# Editing an antibody Fv against a bacteriophage protein

The target was a bacteriophage protein, or possibly one domain of it.

Target sequence: MEISNDILEKLKNRLHILDEESDENLIEMIVSSIVKLKNTCGEFDINSNEQARELVFERVRYIYNDVLEHFERNFAREITDLQMRLFFESSEENEETKSDV

Starting Fv, numbered sequentially along each chain: VH: QVELVQSGAEVKKPGESLKISCKGSGYSFADNVVGWVRQAPGKGLEWMGIIFPSDSYIRYSPSFQGQVTISADKSISTAYLQWSSLKASDTAMYYCATTKDTIFSLYYWGQGTLVTVSS VL: DIALTQPASVSGSPGQSITISCTGTSSEVFKNDLVSWYQQHPGKAPKLMIYDVSKRPSGVSNRFSGSKSGNTASLTISGLQAEDEADYYCSSVVLRRGRIVFGGGTKLTVL

Structure prediction before any mutation:
């Protein structure tokens, strides 16, 4: 999974990280967080889904600050909200291919 | 003490418009999904649609798509159900209901709004 | 297409246990385990009795229990009381269809 420079720059800006030495590790944290949240909530595109992107970035913040064990409890509501939203949005994508006939 | 209070009963004629309301209190309205459920006289429950009040994302049941409008104003913790032109077949009890926190079910229910549409 | 089938009525005597079934038309109906049961007394709003197949909301008696096997969900009420006389609806949030579906309802009579 490739992470765009745009996503990495947005994350670094949020975390107030100015150097480039952490970039490889930050990318790994983003990838692992995308995989985890997809497994919990369903498929999303981090480039277009702002709700999912915010949760990915918060999970990365928790990894970065060595407090990951608290993430799911502290964001249980937001994780559930994303799951509910993806539940309905996925069906809309499937329904967009329906014939008008 | 969570409460969903719906607007009062309505008696209407076919072709008239109507907007009924559902005001939530005692919980985080904007953080929970609001659903609308129809119950025709002597019949079962029918899901009409849901709204996410945080950004007004709406999902309609296919049976009600284009038949009603669901909306919300999170600044006053209120959801709405609206018809532009009522039909006699719209005679029913209409419930709003909301999710609670991490529970993806219709947890709290309003008292219902009876809509009667007759000539 | 997608439907939840319940018996139209069931009955029991005070103190007995009864089970109300809810059968989905396909395997996808209960796949995500978002199964709920609602109680409705005449003239009243529905009340959530069971969510996530088997969990009870705060304030719901432990006489109410839920289960699922394959395409069939079940609500069991033990120690029947007169106040349990009501209509009962199963419901599911159906993955990939983006729908909330209700069963047709079951009228419970306590004799």
């Amino acid at each position: 999974m490739e992470i765009s420079n745009d996503i990495l720059e947005k994350l670094k800006n949020r975390l107030h990280i100015l150097d480039e030495e952490s970039d490889e590790n930050l990318i790994e944290m983003i990838v692992s967080s995308i995989v985890k949240l997809k497994n919990t909530c369903g498929e999303f595109d981090i480039n277009s889904n702002e709700q999912a992107r915010e949760l990915v970035f918060e999970r990365v913040r928790y990894i970065y600050n060595d407090v990951l064990e608290h993430f799911e409890r502290n964001f249980a509501r937001e994780i559930t909200d994303l799951q509910m939203r993806l539940f309905f949005e996925s069906s809309e994508e499937n329904e967009e291919t329906k014939s008008d006939v | 003490q969570v409460e969903l209070v719906q607007s009062g009963a309505e008696v209407k004629k076919p072709g008239e418009s109507l907007k009924i309301s559902c005001k939530g209190s005692g919980y985080s309205f904007a953080d929970n999904v609001v659903g609308w459920v129809r119950q025709a006289p002597g019949k079962g429950l029918e899901w009409m649609g849901i709204i996410f009040p945080s950004d007004s994302y709406i999902r309609y049941s296919p049976s009600f798509q284009g038949q009603v409008t669901i909306s919300a104003d999170k600044s006053i913790s209120t959801a709405y159900l609206q018809w532009s032109s009522l039909k006699a077949s719209d005679t029913a009890m209409y419930y709003c209901a909301t999710t609670k926190d991490t529970i993806f079910s219709l947890y709290y229910w309003g008292q219902g709004t009876l809509v009667t549409v007759s000539s | 297409d997608i439907a939840l089938t319940q018996p139209a009525s069931v009955s029991g005597s005070p103190g007995q246990s009864i089970t109300i079934s809810c059968t989905g038309t396909s395997s996808e109906v209960f796949k995500n385990d978002l199964v709920s049961w609602y109680q409705q007394h005449p003239g009243k709003a529905p009340k959530l009795m069971i969510y996530d197949v088997s969990k009870r909301p705060s304030g719901v008696s432990n006489r109410f229990s839920g289960s699922k096997s394959g395409n069939t969900a079940s609500l069991t009420i033990s120690g029947l009381q007169a106040e349990d006389e009501a209509d009962y609806y199963c419901s599911s949030v159906v993955l990939r269809r983006g729908r909330i579906v209700f069963g047709g309802g079951t009228k419970l009579t306590v004799l």

Nothing was measured in a laboratory: every structure and every outcome was a computational prediction.

## The heavy-chain loops

In trial 1, heavy Phe104 to Tyr, in CDR-H3, rendered the binder less potent in the prediction. Neither the start nor the variant could be placed reliably on the target, so no contact explained the cost of the added hydroxyl. The start remained the incumbent, the best design so far and the base for the next edit.

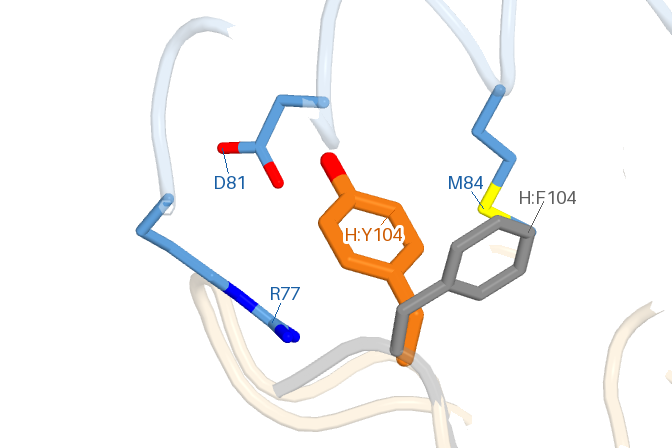
Heavy Phe104 to Tyr, with the old binder overlaid on the new pose, the old side chain gray, the new one orange, and target Arg77, Asp81 and Met84 blue. Dashes in these pictures mark polar contacts in a single prediction; the text goes by what most predictions agree on, which may be fewer bonds.

In trial 2, heavy Asp55 to Lys, taken on its own, appeared to disfavor predicted binding and was dropped. It reversed a charge in CDR-H2, but the binding geometry stayed too uncertain to show why that mattered.

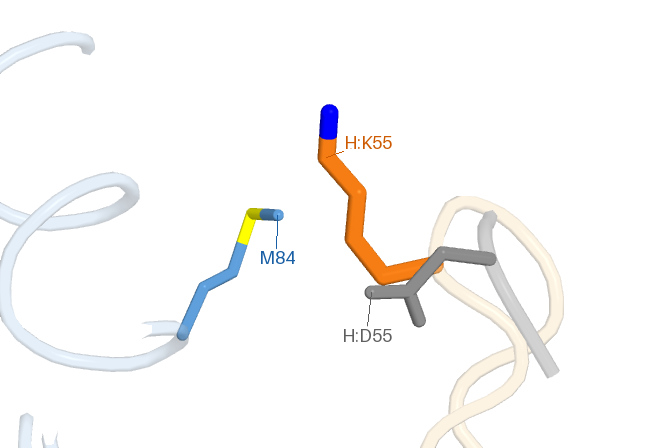
Heavy Asp55 to Lys near target Met84, with the old binder overlaid on the new pose.

In trial 3, heavy Asp101 to Ala, in CDR-H3, seemed to enhance modelled affinity. The complex now took a credible pose, with Ala101 grazing target Arg77 and Thr80. A carboxylate is costly to strip of water, so a small neutral group may have sat more easily against this helix, despite the nearby arginine. The variant became the incumbent.

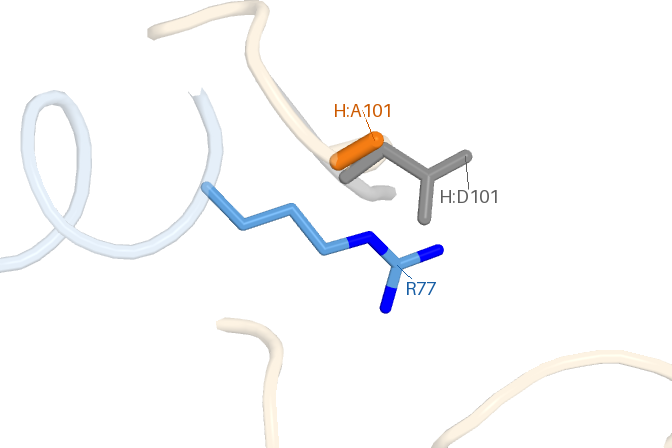
Heavy Asp101 to Ala beside target Arg77.

## CDR-L3 and the loops around target Phe87 and Phe88

Trial 4 changed light Arg96 to Asn, in CDR-L3, and versus the incumbent the variant was predicted to be about as good a binder. A hydrogen bond between the backbones of light Arg96 and target Glu92 gave way to faint contacts with target Phe87, Ser91 and Asn94. Heavy Arg59 also lost its hydrogen bond to target Ser91. These bonds seemed dispensable in this pose, but with nothing gained, the edit was not kept.

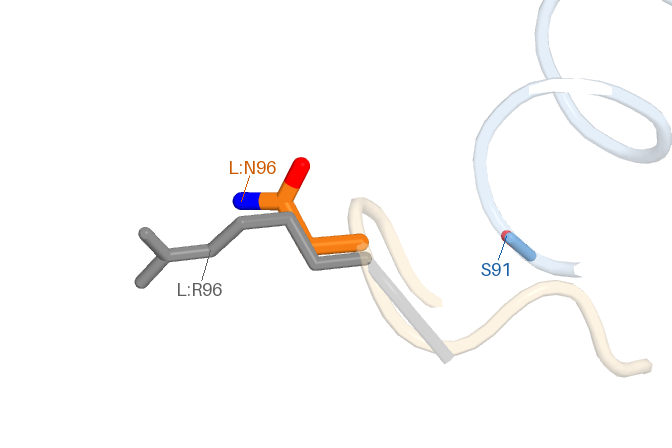
Light Arg96 to Asn beside target Ser91.

In trial 5, introducing heavy Phe104 to Val with light Gly98 to Val sharply lowered computed binding. Heavy Phe104 had rested against target Met84, Phe87 and Phe88, while light Gly98 had brushed target Phe87, Phe88 and Ser91. The variant had no dependable pose and was discarded. Removing the ring or crowding CDR-L3 with a branched side chain could each have been responsible.

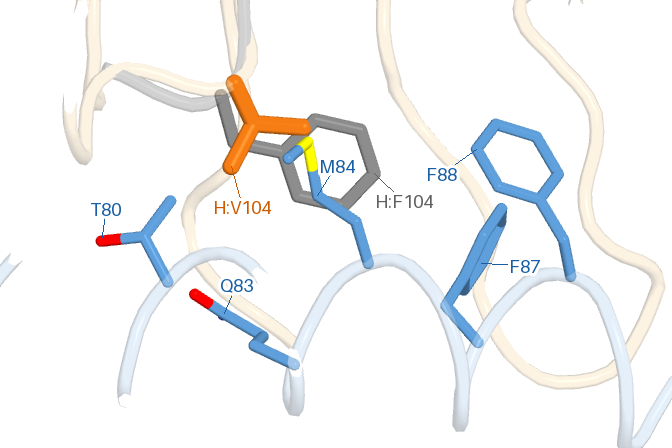
Heavy Phe104 to Val, overlaid on the earlier pose, with target Thr80, Gln83, Met84, Phe87 and Phe88.

In trial 6, heavy Ile50 to Gln and heavy Arg59 to Leu, both in CDR-H2, rendered the modelled binder far less potent. Both original residues had lain against target Phe88. The arginine had also contacted target Asn94, hydrogen-bonded to target Ser91 and formed a salt bridge with target Glu93. Leucine cannot make those polar bonds, and glutamine is less hydrophobic than isoleucine, so either edit might explain why the pose became uncertain. Neither was kept.

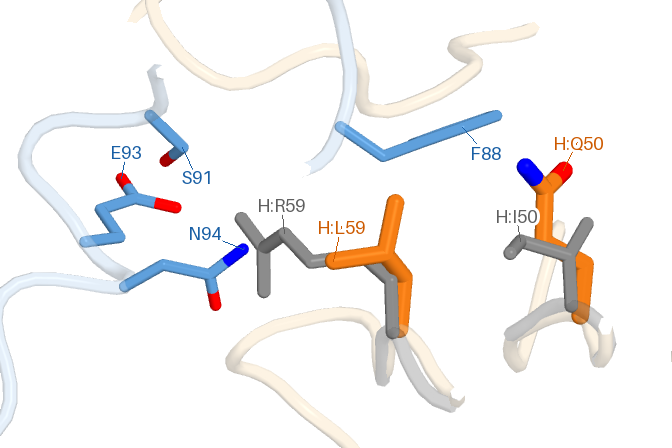
Heavy Ile50 to Gln and Arg59 to Leu, overlaid on the earlier pose, with target Phe88, Ser91, Glu93 and Asn94.

In trial 7, heavy Phe52 to Tyr, in CDR-H2, appeared by itself to favor predicted binding greatly, and the variant became the incumbent. The ring stayed against target Met84 and Phe88 but left target Arg85, which also lost its hydrogen bond with heavy Ser54. The pose shifted: heavy Val33 moved from target Met84 to Phe88, heavy framework Trp47 moved from target Phe88 to Phe87, and heavy Ile50 picked up target Phe87. The new hydroxyl had no evident target partner, so the gain may have come from better seating around the target's aromatic pair.

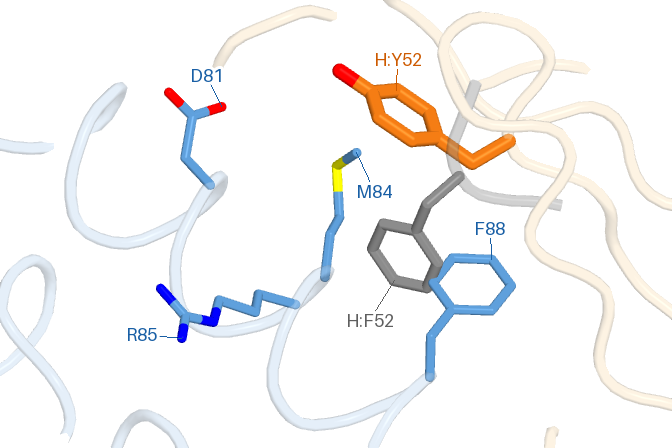
Heavy Phe52 to Tyr with target Asp81, Met84, Arg85 and Phe88.

## The heavy chain along the target helix

In trial 8, heavy Tyr57 to Ser with heavy Thr99 to Asn seemed to diminish computed affinity severely, and both were dropped. Heavy position 57, in CDR-H2, touched target Phe88 before and after, while heavy position 99, in CDR-H3, had no lasting target contact in either form. Elsewhere, heavy Thr102 left target Ala76 and Arg77, and heavy Arg59 lost its bond to the backbone of target Phe88. New contacts, heavy Ile103 with target Met84 and light Leu95 with target Gly42, apparently did not compensate.

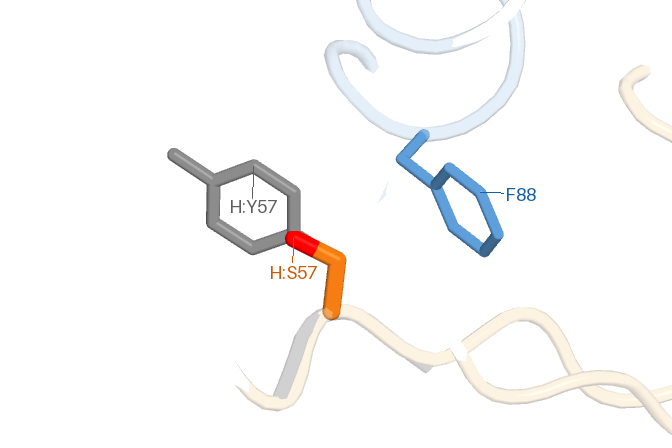
Heavy Tyr57 to Ser near target Phe88, with the old binder overlaid on the new pose.

Trial 9 returned heavy Ala101 to Asp, and versus the incumbent this was predicted to be much the weaker binder. The alanine's light touch on target Arg77 and Thr80 vanished. Heavy Thr102 and Arg59 suffered the same losses as in trial 8, while heavy Ile103 settled on target Gln83 and Met84. Alanine was retained, its value probably lying in how it let CDR-H3 sit.

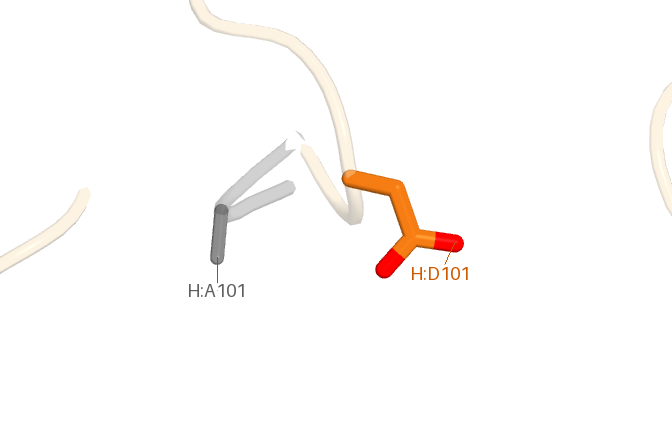
Heavy Ala101 to Asp, with the old binder overlaid on the new pose and no target residue close enough to draw.

## The light-chain side of the interface

In trial 10, introducing light Arg99 to Thr, in CDR-L3, lowered predicted binding. Arginine had skimmed target Phe87 and Glu92, whereas threonine reached only the former. Losing a long, positive side chain near the glutamate plausibly removed some electrostatic attraction. The incumbent stood.

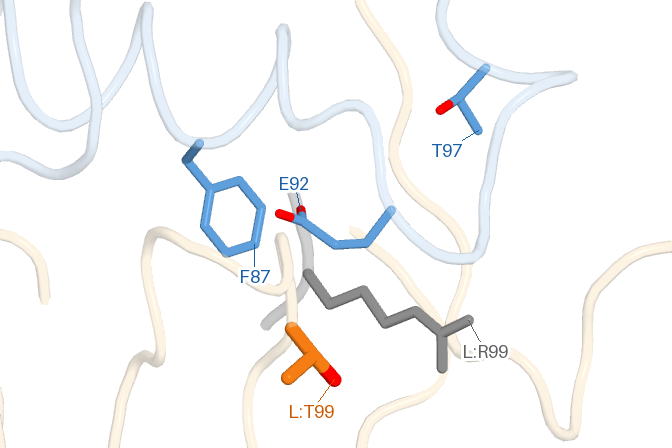
Light Arg99 to Thr with target Phe87, Glu92 and Thr97.

In trial 11, light Leu34 to Tyr, in CDR-L1, rendered the binder far less potent in the model and was rejected. Leucine had leaned on target Gln83. Tyrosine hydrogen-bonded to it and reached target Thr40, bonding to its backbone. However, the pose shifted, taking heavy Val33 off target Phe88 and heavy Thr102 off target Ala76 and Arg77. The larger ring seemed to gain local bonds at the expense of the wider fit.

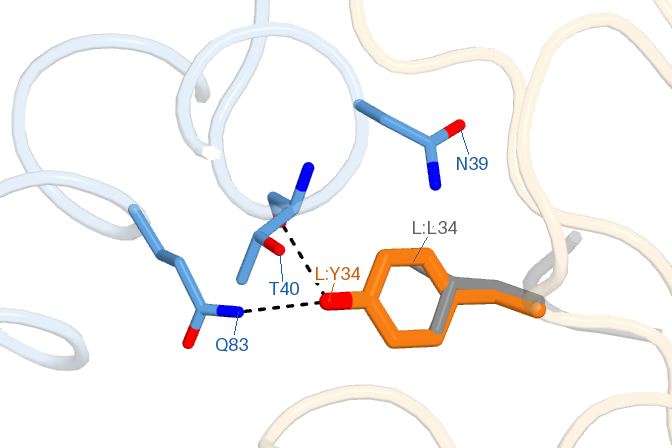
Light Leu34 to Tyr near target Asn39, Thr40 and Gln83, with the old binder overlaid on the new pose.

In trial 12, heavy Ala101 to Asp and light Arg96 to Asn, taken together, appeared neutral for predicted binding, leaving the incumbent in place. Heavy Asp101 only grazed target Thr80. Light position 96 traded faint contacts with target Ser90, Ser91 and Asn94 for a hydrogen bond to the backbone of target Glu43, and light Lys31 gained a salt bridge with that glutamate. Only the asparagine distinguished this variant from trial 9, so it offset the aspartate's penalty, perhaps through this new anchor. In trial 4, before heavy Tyr52 shifted the pose, it had not reached that target loop.

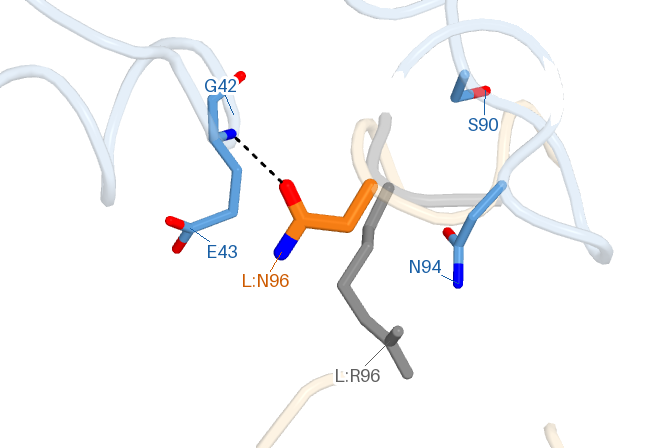
Light Arg96 to Asn with target Gly42, Glu43, Ser90 and Asn94.

In trial 13, heavy Tyr57 to Ser with light Arg96 to Asn seemed to enhance computed affinity, and both entered the incumbent. Heavy Ser57 kept the contact with target Phe88, while light Asn96 and Lys31 again engaged the backbone and charge of target Glu43. That anchor was a plausible source of the gain, though neither edit was tested alone in this background. The result also cast suspicion on heavy Thr99 to Asn in trial 8, unless light Asn96 was masking a cost of the serine here.

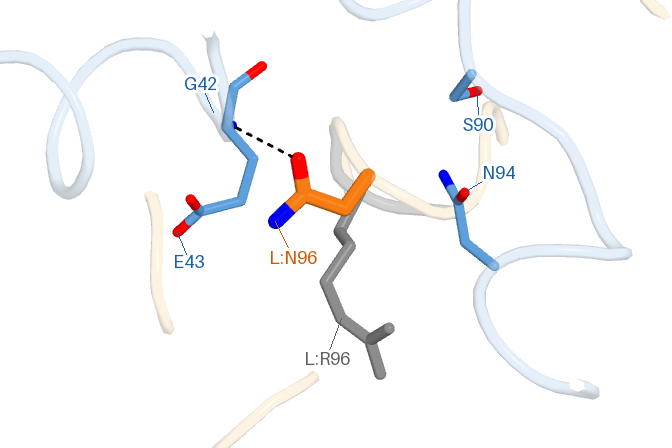
Light Arg96 to Asn amid target Gly42, Glu43, Ser90 and Asn94.

## CDR-H3 and CDR-L3

Trial 14 combined heavy Ala101 to Gln with light Gly98 to Val, and versus the incumbent the variant was expected to be a far weaker binder. Heavy Ala101 had rested on target Arg77, and the backbone of light Gly98 had hydrogen-bonded to target Ser90. With both enlarged, no trustworthy pose emerged, and the pair was dropped. Valine at light 98 had now twice accompanied a lost pose, hinting that the loop needed glycine's small size or flexibility, but it was never tried alone.

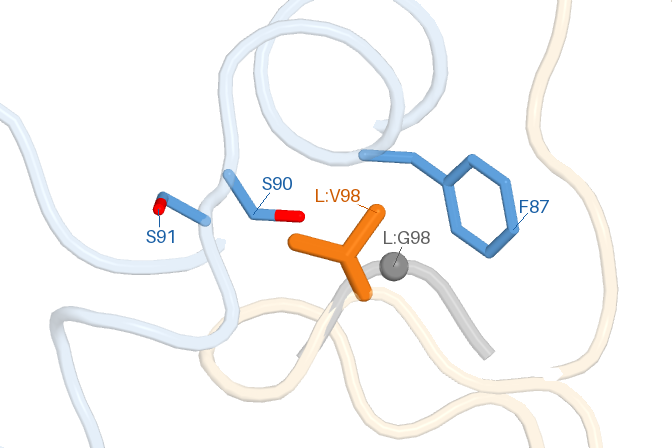
Light Gly98 to Val, overlaid on the earlier pose, with target Phe87, Ser90 and Ser91.

In trial 15, introducing heavy Thr102 to Ile lowered modelled binding, so threonine stayed. Both residues lay against target Ala76 and Arg77 and bonded through their backbone to target Thr80. The contacts did not explain the preference for the smaller, more polar side chain.

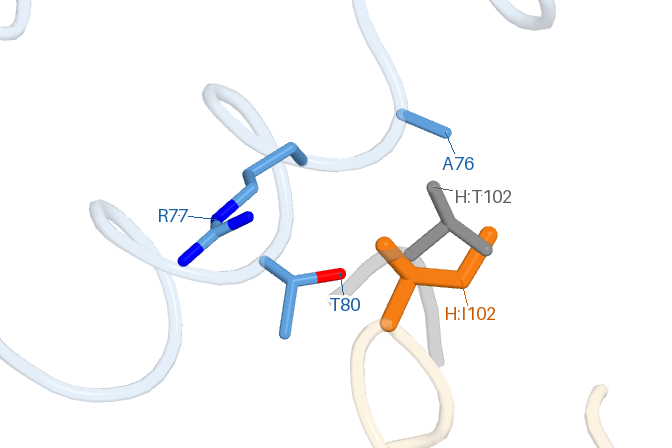
Heavy Thr102 to Ile with target Ala76, Arg77 and Thr80.

In trial 16, light Arg99 to Lys rendered the binder neither clearly more nor less potent in the prediction, and it was not adopted. The arginine by now formed a salt bridge with target Glu92, whereas lysine merely brushed target Phe87. Read alongside the threonine of trial 10, this suggested that a long, positive side chain mattered more than the particular bridge.

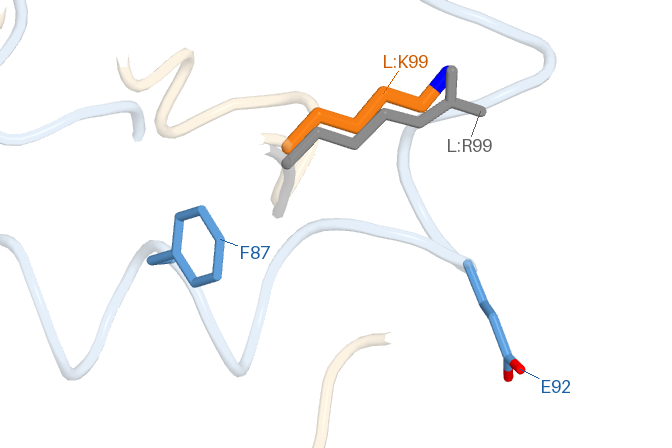
Light Arg99 to Lys with target Phe87 and Glu92.

## Both chains around target Phe87

In trial 17, heavy Arg59 to Pro, taken alone, appeared to disfavor predicted binding strongly and was discarded. Arginine had covered target Phe87 and Phe88 while hydrogen-bonding to the backbones of target Phe87 and Ser90 and to that serine's side chain. Proline still touched both rings but had no donor for those bonds, and its rigidity may have added strain. Heavy Val33 also left target Phe88, and light Gly98 lost its bond to target Ser90.

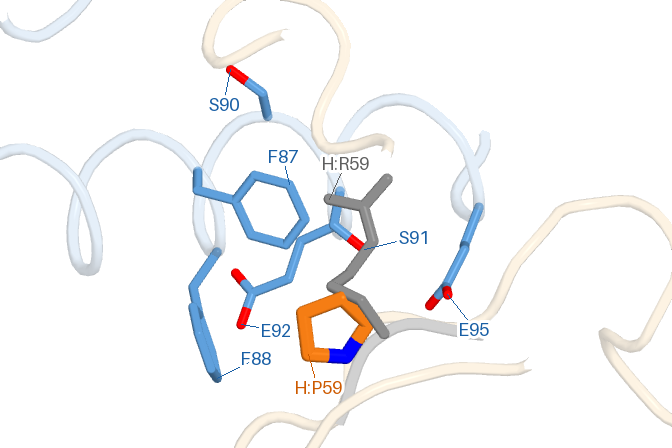
Heavy Arg59 to Pro with target Phe87, Phe88, Ser90, Ser91, Glu92 and Glu95.

In trial 18, light Asn32 to Leu in CDR-L1 and light Val93 to Phe in CDR-L3 seemed to diminish modelled affinity greatly. Leucine replaced a hydrogen bond to the backbone of target Asn39 with simple packing against target Asn39 and Gly42. Phenylalanine kept the valine's contact with target Phe87, but heavy Trp47 lost that ring and light Leu34 lost target Gln83. The missing bond, crowding or both could have been the cause, and neither edit was kept.

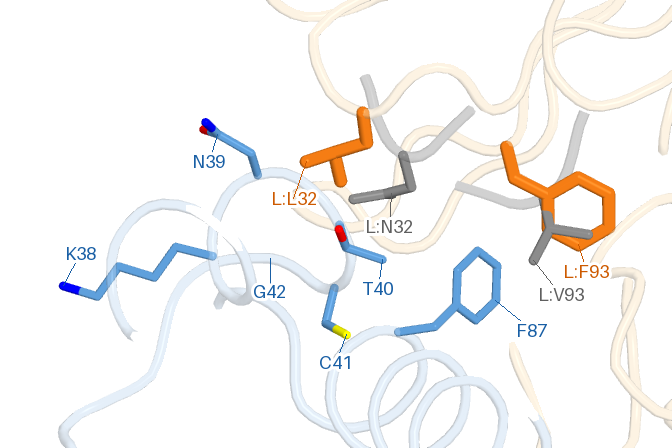
Light Asn32 to Leu and Val93 to Phe with target Lys38, Asn39, Thr40, Cys41, Gly42 and Phe87.

## The whole interface

The best design came from trial 13 and was predicted to bind far better than the start. It carried heavy Phe52 to Tyr, heavy Tyr57 to Ser, heavy Asp101 to Ala and light Arg96 to Asn.

Its sequence: VH: QVELVQSGAEVKKPGESLKISCKGSGYSFADNVVGWVRQAPGKGLEWMGIIYPSDSSIRYSPSFQGQVTISADKSISTAYLQWSSLKASDTAMYYCATTKATIFSLYYWGQGTLVTVSS VL: DIALTQPASVSGSPGQSITISCTGTSSEVFKNDLVSWYQQHPGKAPKLMIYDVSKRPSGVSNRFSGSKSGNTASLTISGLQAEDEADYYCSSVVLNRGRIVFGGGTKLTVL

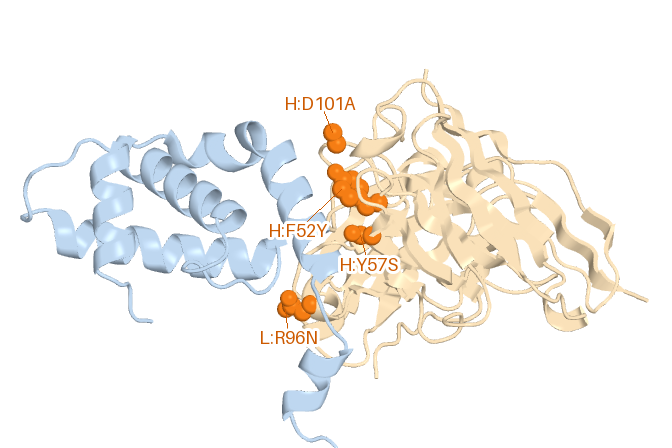
The whole final complex, with the target pale blue, the binder pale orange and the side chains that differ from the start as orange spheres.

The predictions favored a hydrophobic and aromatic cradle around target Met84, Phe87 and Phe88. In the confidently modelled final complex, this came from heavy Val33, Trp47, Ile50, Tyr52 and Phe104 with light Val93, Leu95 and Ile100. Ring choice depended on position: tyrosine was preferred at heavy 52, and phenylalanine at heavy 104.

Around that core, they favored a small, neutral residue at heavy 101 and threonine at heavy 102, against target Ala76, Arg77 and Thr80. They also favored arginine at heavy 59 to bond with the target backbone, and a long, positive side chain at light 99 near target Glu92. Light Asn96 and Lys31 supplied a polar anchor at target Glu43.

They disfavored proline at heavy 59, a bulky tyrosine at light 34 and, without light Asn96, aspartate at heavy 101. Paired edits gave less certain warnings against enlarging light Gly98 or Val93 and against replacing light Asn32, heavy Ile50 or heavy Thr99. Above all, the predictions favored side chains that kept both chains seated on the target, even over ones that added local hydrogen bonds.